Shaping a minibinder against a Dojkabacteria response regulatory domain

Our target is a response regulatory domain-containing protein from Candidatus Dojkabacteria: MDKPVIIQFDGDENYHTVVDLICFNMDLEVSRHANSIKSARRIFADIEDGKLKPTIAIVASFLERDHRDGSIVAKKLREIAPDIKIIGYTVIEDEDWYDELAVKSNRNPEKTVIDVLARLTRHSFKSSNVPV

We begin with this 84-residue minibinder: MSEKEEVERYKRFLTKLVKRVYKQQIKEIEENNDDEEKIRRLLKSKEDFLKAIKSAKSVSTLRKYLRKFLRDNQLSRFLKLIPD

Computed backbone of the complex, before any changes:
Amino acid sequence: MDKPVIIQFDGDENYHTVVDLICFNMDLEVSRHANSIKSARRIFADIEDGKLKPTIAIVASFLERDHRDGSIVAKKLREIAPDIKIIGYTVIEDEDWYDELAVKSNRNPEKTVIDVLARLTRHSFKSSNVPV
Amino acid sequence: MSEKEEVERYKRFLTKLVKRVYKQQIKEIEENNDDEEKIRRLLKSKEDFLKAIKSAKSVSTLRKYLRKFLRDNQLSRFLKLIPD
């Protein structure tokens, strides 16, 4: 299986770090990050130009303006990369713009995204602290 | 994967992470009060840390650097994502 190409849209750059650490320990890599509409537009342009061919997007509800940013990003992604899998990484449940939900909780936000990434990519989180 | 390959993978990851976090910190200072002295100190600190990463010879050393980096940058809650 070809290695997934992962991109992330999140206004909170701490979650860029969270997902980077998770991916590193799963032998995955986030190829691009966006924390603003401007940086998101650069990613969209690269997809449209064929310079970037993402297979998975990790999308928060908030990017810059309000909680609807995630759905707007998802709509655009489906137009320009129709086979993309969209993970909603958010505290807001029961929305239809994502294919998978990784609930963003204060206690263990990393576990939900690990579980979703493992299902989508078949890569496992490699930690000596994880119970077998 | 060989130990040398794992060291290089760790260096690449840590280098990218460090550059991104420092870039964010500098941008925040520029947007708020543009304190040139504080920016200069951050750039020196970044440069020194990147040199240390390049010189490291083991995953163990790089893992220690990653843990220190997280503590120093108010990211301690993510230490659980790093193997012992």

The site centers on a target helix presenting Thr17, Val18, Leu21 and Phe24, with acidic Glu13, Asp20, Glu29 and Glu110 around them. The binder approaches mainly with helices 1 and 4. None of these candidates has been made or assayed, so every structure and outcome is a prediction. Each is compared with the parent sequence, the best design so far, and all mutations are in the binder.

1. p.Lys16Arg/p.Arg77Phe is predicted to bind worse, so the parent sequence stays. In helix 1, Arg16 keeps lysine's salt bridge to target Glu29 and adds a hydrogen bond to the target's Val30 backbone. In helix 4, position 77 goes from grazing target Asn14 to resting on target Pro109. These gains leave the decline unexplained.

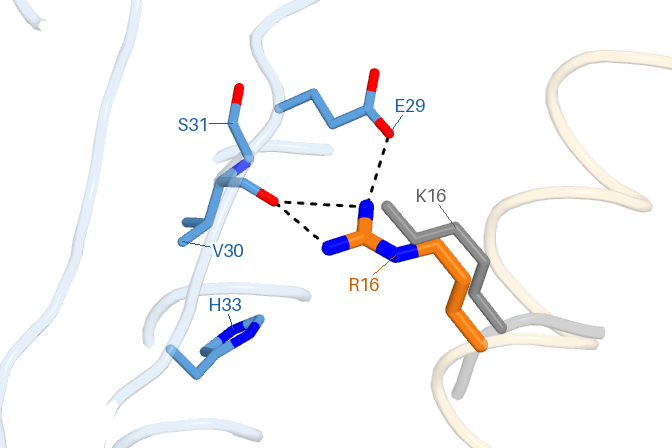
Here is p.Lys16Arg near target Glu29, Val30, Ser31 and His33, with the old side chain gray, the new one orange and target residues blue. The close-ups each come from a single predicted structure, whose polar contacts are dashed; the text counts only contacts that most of the models share.

2. With p.Ile82Asn/p.Asp84His, the candidate is predicted to bind far worse and is dropped. Both original residues lie in the tail loop and only brush the target. Asn82 now hydrogen-bonds to target Asn25, but the binder shifts and its Lys80 loses a hydrogen bond to target Asn108. The shift may cost more than the new bond provides.

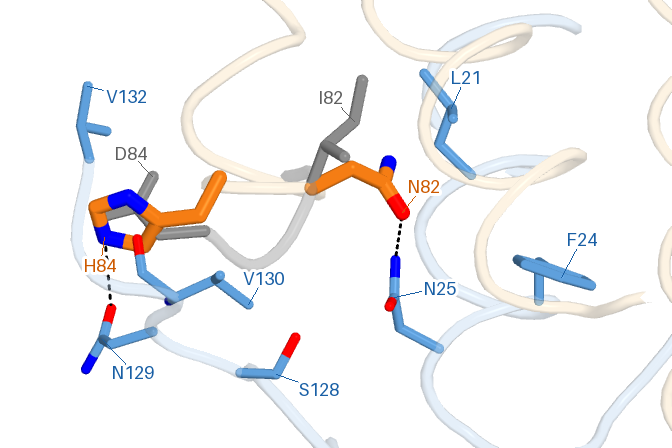
The view shows p.Ile82Asn/p.Asp84His with target Phe24, Asn25, Asn129 and Val132.

3. p.Lys16Arg/p.Leu75Arg is predicted to bind better and becomes the parent sequence. Arg16 lies against target Glu29, keeps the salt bridge and hydrogen-bonds to the target backbone at Val30 and Ser31. In helix 4, Leu75 rested on polar target residues Asn14 and Thr17; Arg75 both touches and hydrogen-bonds to Thr17. Since Arg16 also appears in candidate 1, its accompanying mutation evidently matters.

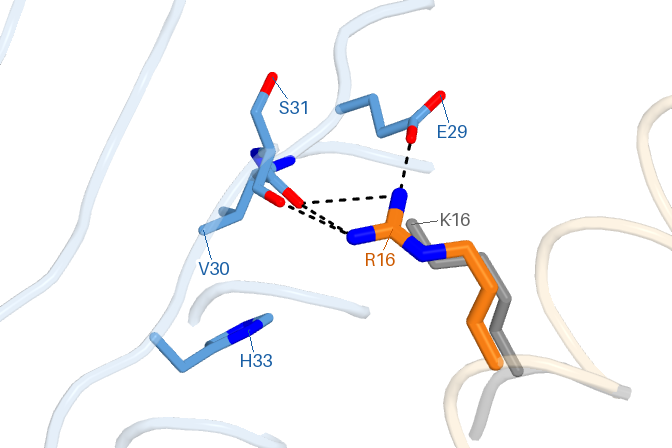
Target Glu29, Val30, Ser31 and His33 are drawn beside p.Lys16Arg.

4. Next, p.Tyr10Phe/p.Lys80His is predicted to bind better, and we carry both mutations forward. Position 10 in helix 1 sheds its hydroxyl but still lies against target Phe24, which binder Pro83 now joins. In helix 4, His80 replaces lysine's salt bridge to target Glu110 with a hydrogen bond. Closer nonpolar packing may help, though we cannot divide the credit.

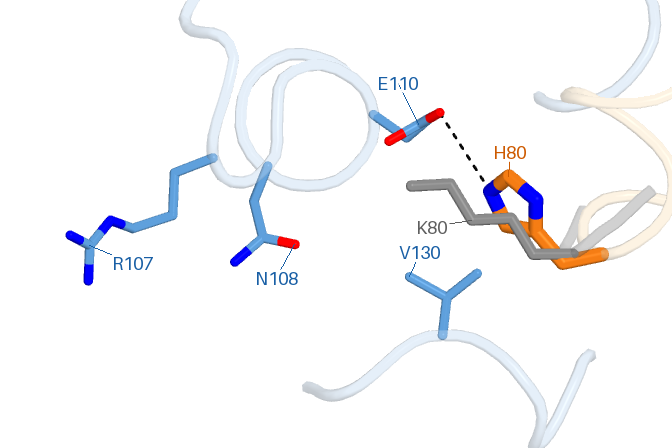
We see p.Lys80His with target Arg107, Asn108, Glu110 and Val130.

5. p.Arg20Lys/p.Phe78Leu gives a candidate predicted to bind far worse, and we set it aside. Lys20 in helix 1 preserves the salt bridge to target Asp20 but loses arginine's packing on target His33. In helix 4, Phe78 covered target Asn14, Thr17 and Val18, whereas Leu78 meets Val18 and Leu21. Both originals offer flat surfaces that their replacements probably cannot match.

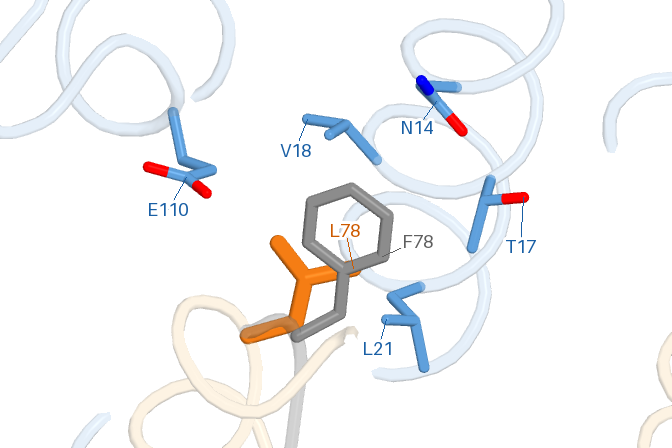
This is p.Phe78Leu among target Asn14, Thr17, Val18 and Leu21.

6. The pair p.Phe13Met/p.Leu70Arg is predicted to bind far worse and is discarded. Phe13 in helix 1 spanned target Asp20, Leu21 and Phe24; methionine reaches only the latter two. Leu70 in helix 3 grazed target Thr17 and Leu21, while arginine finds no stable partner. The binder docks differently, perhaps from losing a rigid ring or placing charge near a hydrophobic patch.

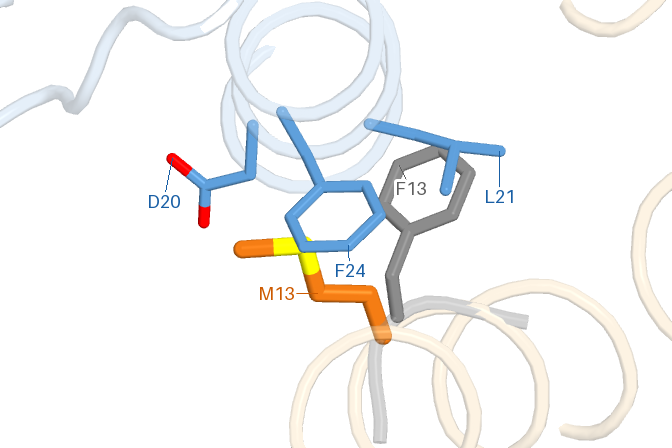
With the old binder overlaid on the new pose, p.Phe13Met appears by target Asp20, Leu21 and Phe24.

7. For p.Phe78Ser/p.Pro83Ser, the candidate is predicted to bind far worse, leaving the parent sequence in place. Ser78 merely skims target Asn14, and Ser83 in the tail abandons proline's packing on target Phe24 and Asn25. Small polar side chains probably leave these surfaces uncovered. The binder also shifts, separating its Arg16 from target Glu29.

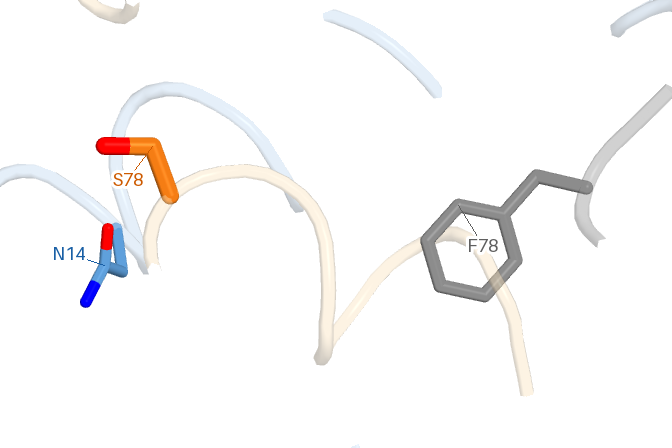
Target Asn14 is shown with p.Phe78Ser, the old binder overlaid on the new pose.

8. p.Phe10Tyr/p.Ile82Phe is predicted to bind far worse and goes no further. Tyr10 retains contact with target Phe24, and Phe82 settles onto target Leu21, Phe24 and Asn25, which isoleucine did not cover. However, the binder moves and its Arg16 loses the hydrogen bond to target Ser31. Extra bulk may displace a better arrangement.

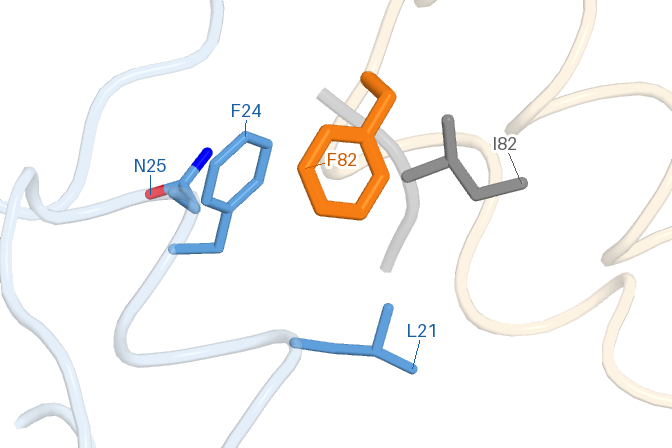
Here p.Ile82Phe is drawn with target Leu21, Phe24 and Asn25.

9. p.Gln24Asp/p.Glu28Arg, both in helix 1, is predicted to bind better and gives us a new parent sequence. Glu28 had no lasting contact; Arg28 forms a salt bridge with target Glu13 and a hydrogen bond to the target's Gly11 backbone. Asp24 keeps glutamine's contacts with target Glu13 and Asn35, although it brings like charges together. Arg28 may offset that repulsion, and binder Arg20 gains a hydrogen bond to target His33.

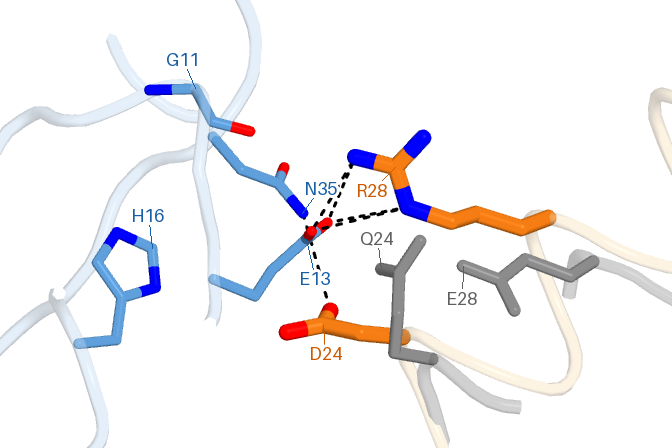
The view shows p.Gln24Asp/p.Glu28Arg with target Gly11, Glu13, His16 and Asn35.

10. Carrying p.Arg16Lys/p.Leu81Ala, this candidate is predicted to bind far worse, and we keep neither mutation. Lys16 retains the salt bridge to target Glu29 without arginine's hydrogen bonds to the neighboring backbone. In helix 4, Ala81 keeps the backbone hydrogen bond to target Asn25 but loses leucine's packing on target Val18, Leu21 and Glu110, probably leaving a gap.

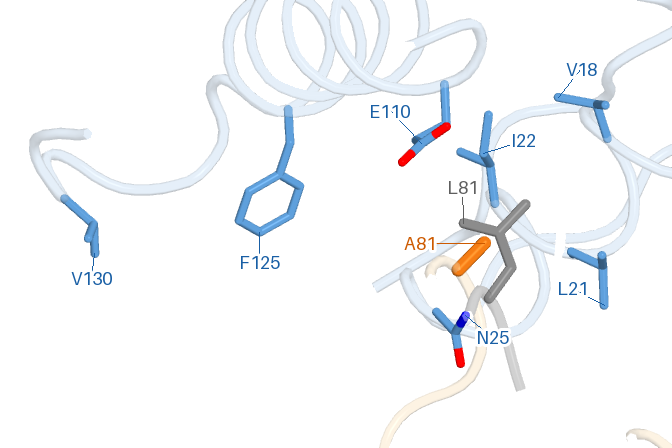
We see p.Leu81Ala with target Val18, Leu21, Asn25 and Glu110.

11. p.Arg28Met/p.Arg75Lys is predicted to bind about as well as the parent sequence, which we retain. Met28 loses arginine's contacts with target Gly11 and Glu13. Lys75 still rests on target Thr17, now hydrogen-bonding to target Asn14, and both it and binder Arg20 form salt bridges with target Glu13. That acid may simply accept positive charge from several directions.

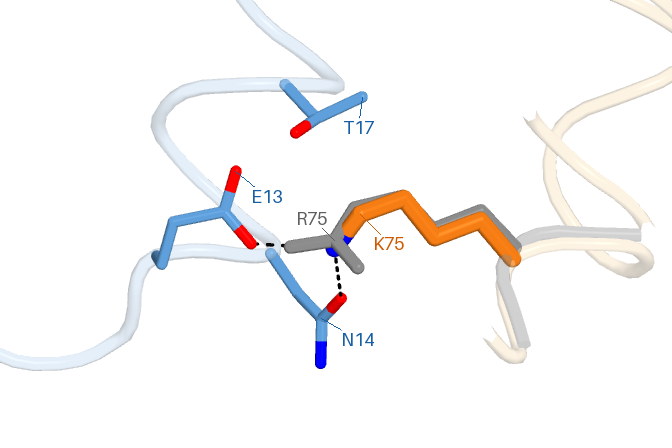
Target Glu13, Asn14 and Thr17 accompany p.Arg75Lys.

12. With p.Phe10Tyr/p.Pro83Leu, the candidate is predicted to bind far worse and is dropped. Tyr10 still meets target Phe24, but Leu83 leaves that ring for target Asn129. Binder His80 also loses its hydrogen bond to target Glu110. Proline's constrained backbone may help position the tail, though the restored hydroxyl could contribute to the decline.

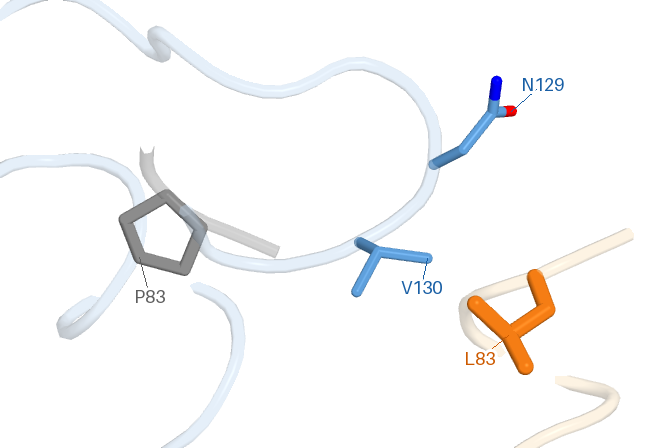
With the old binder overlaid on the new pose, p.Pro83Leu appears by target Asn129 and Val130.

13. p.Ile82Asn/p.Asp84Leu is predicted to bind worse, so the parent sequence stands. Neither isoleucine nor asparagine at 82 holds a steady contact here. Asp84 brushed target Ser127, Ser128 and Asn129, and leucine brushes only Asn129. Such faint contacts do not account for the result.

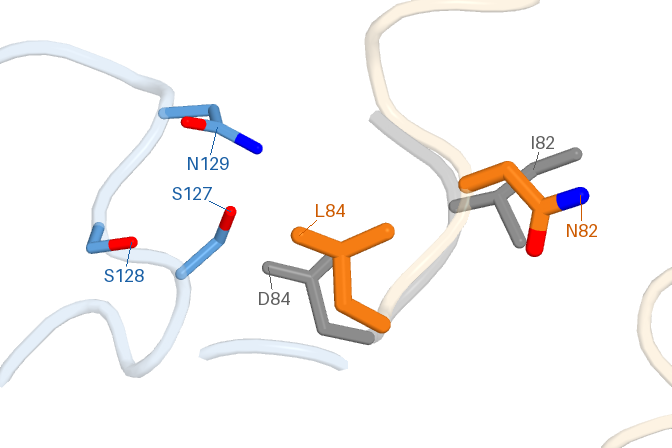
This is p.Ile82Asn/p.Asp84Leu with target Ser127, Ser128 and Asn129.

14. The combination p.Phe78Tyr/p.Leu81Gln is predicted to bind far worse and is set aside. Tyr78 stays on target Val18 but leaves target Asn14 and Thr17. Gln81 preserves the backbone bond to target Asn25 while losing leucine's packing. Both add polar groups near hydrophobic surface, where shedding water is likely to be costly.

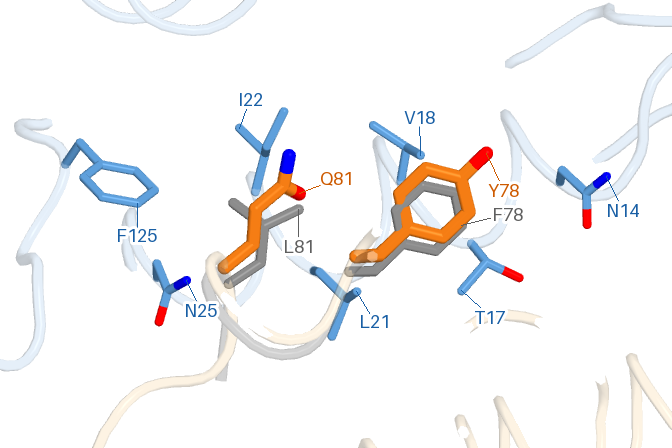
Here p.Phe78Tyr/p.Leu81Gln is drawn with target Asn14, Thr17, Val18, Leu21 and Asn25.

15. p.Phe13Ile/p.Lys27Asn, both in helix 1, is predicted to bind far worse and is not kept. Ile13 reaches target Phe24 but misses target Asp20 and Leu21, and binder Leu66 loses Leu21 too. Asn27 gives up lysine's faint touch on target Ser36. Together with the methionine result, this suggests position 13 needs the ring's breadth as well as its hydrophobicity.

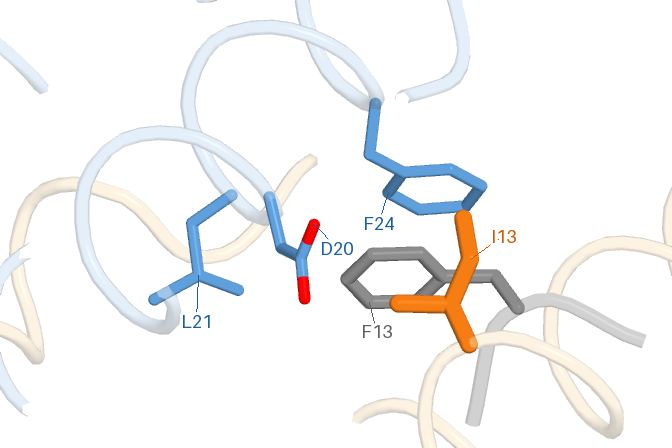
The view shows p.Phe13Ile with target Asp20, Leu21 and Phe24.

16. p.Arg20Asn/p.Leu81Tyr is predicted to bind far worse, and the parent sequence remains. Short, neutral Asn20 loses the salt bridge to target Asp20 and only grazes target His33. Tyr81 covers target Val18, Leu21 and Ile22 but leaves target Glu110, while binder His80 and Pro83 lose their holds on target Glu110 and Phe24. The larger ring may unsettle its neighbors.

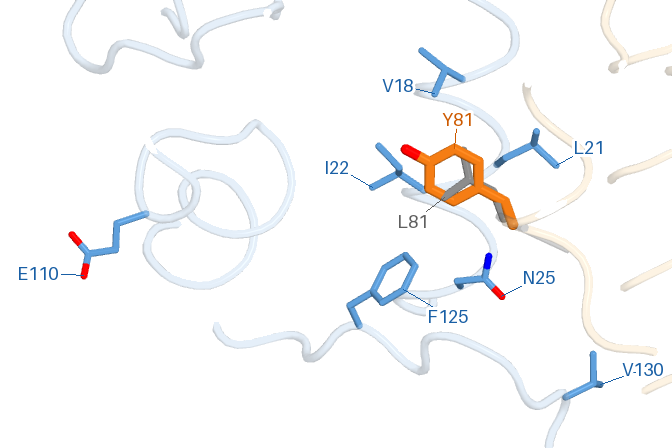
We see p.Leu81Tyr with target Val18, Leu21, Ile22, Asn25 and Glu110.

The best design overall is candidate 9, carrying p.Tyr10Phe/p.Lys16Arg/p.Gln24Asp/p.Glu28Arg/p.Leu75Arg/p.Lys80His. It has a confidently modelled interface and is predicted to bind far better than the start: MSEKEEVERFKRFLTRLVKRVYKDQIKRIEENNDDEEKIRRLLKSKEDFLKAIKSAKSVSTLRKYLRKFLRDNQRSRFLHLIPD

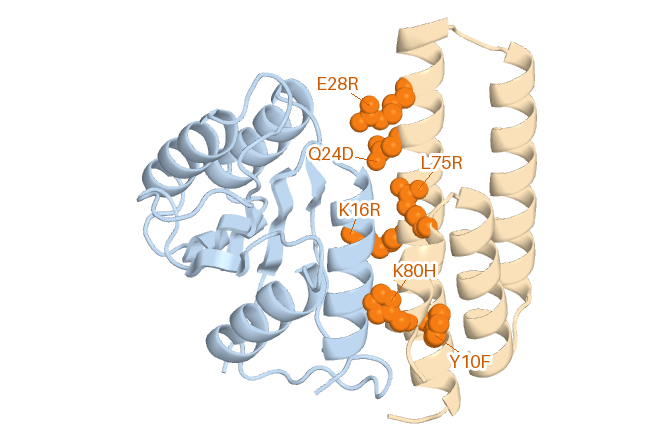
The whole final complex shows the target in pale blue, the binder in pale orange and side chains that differ from the start as orange spheres.

So what does this target want? Mutations came in pairs, so individual preferences are inferences. The predictions favor a closely fitted nonpolar center: binder Phe10, Phe13 and Pro83 around target Phe24, and binder Phe78 and Leu81 over the target's Thr17, Val18 and Leu21.

Around that center, they favor side chains that pair charge with hydrogen bonding. Binder Arg16 engages target Glu29 and the adjoining backbone, and binder Arg20 links target Asp20 and His33. Target Glu13 appears to want a positive partner, supplied from binder position 28 or 75, while binder His80 offers target Glu110 a hydrogen bond.

The predictions discourage replacing the rings at binder positions 13 and 78, making Leu81 smaller, larger or more polar, shortening Arg16 or Arg20, and altering the tail at 82 to 84. Above all, they favor new contacts that leave the existing fit intact.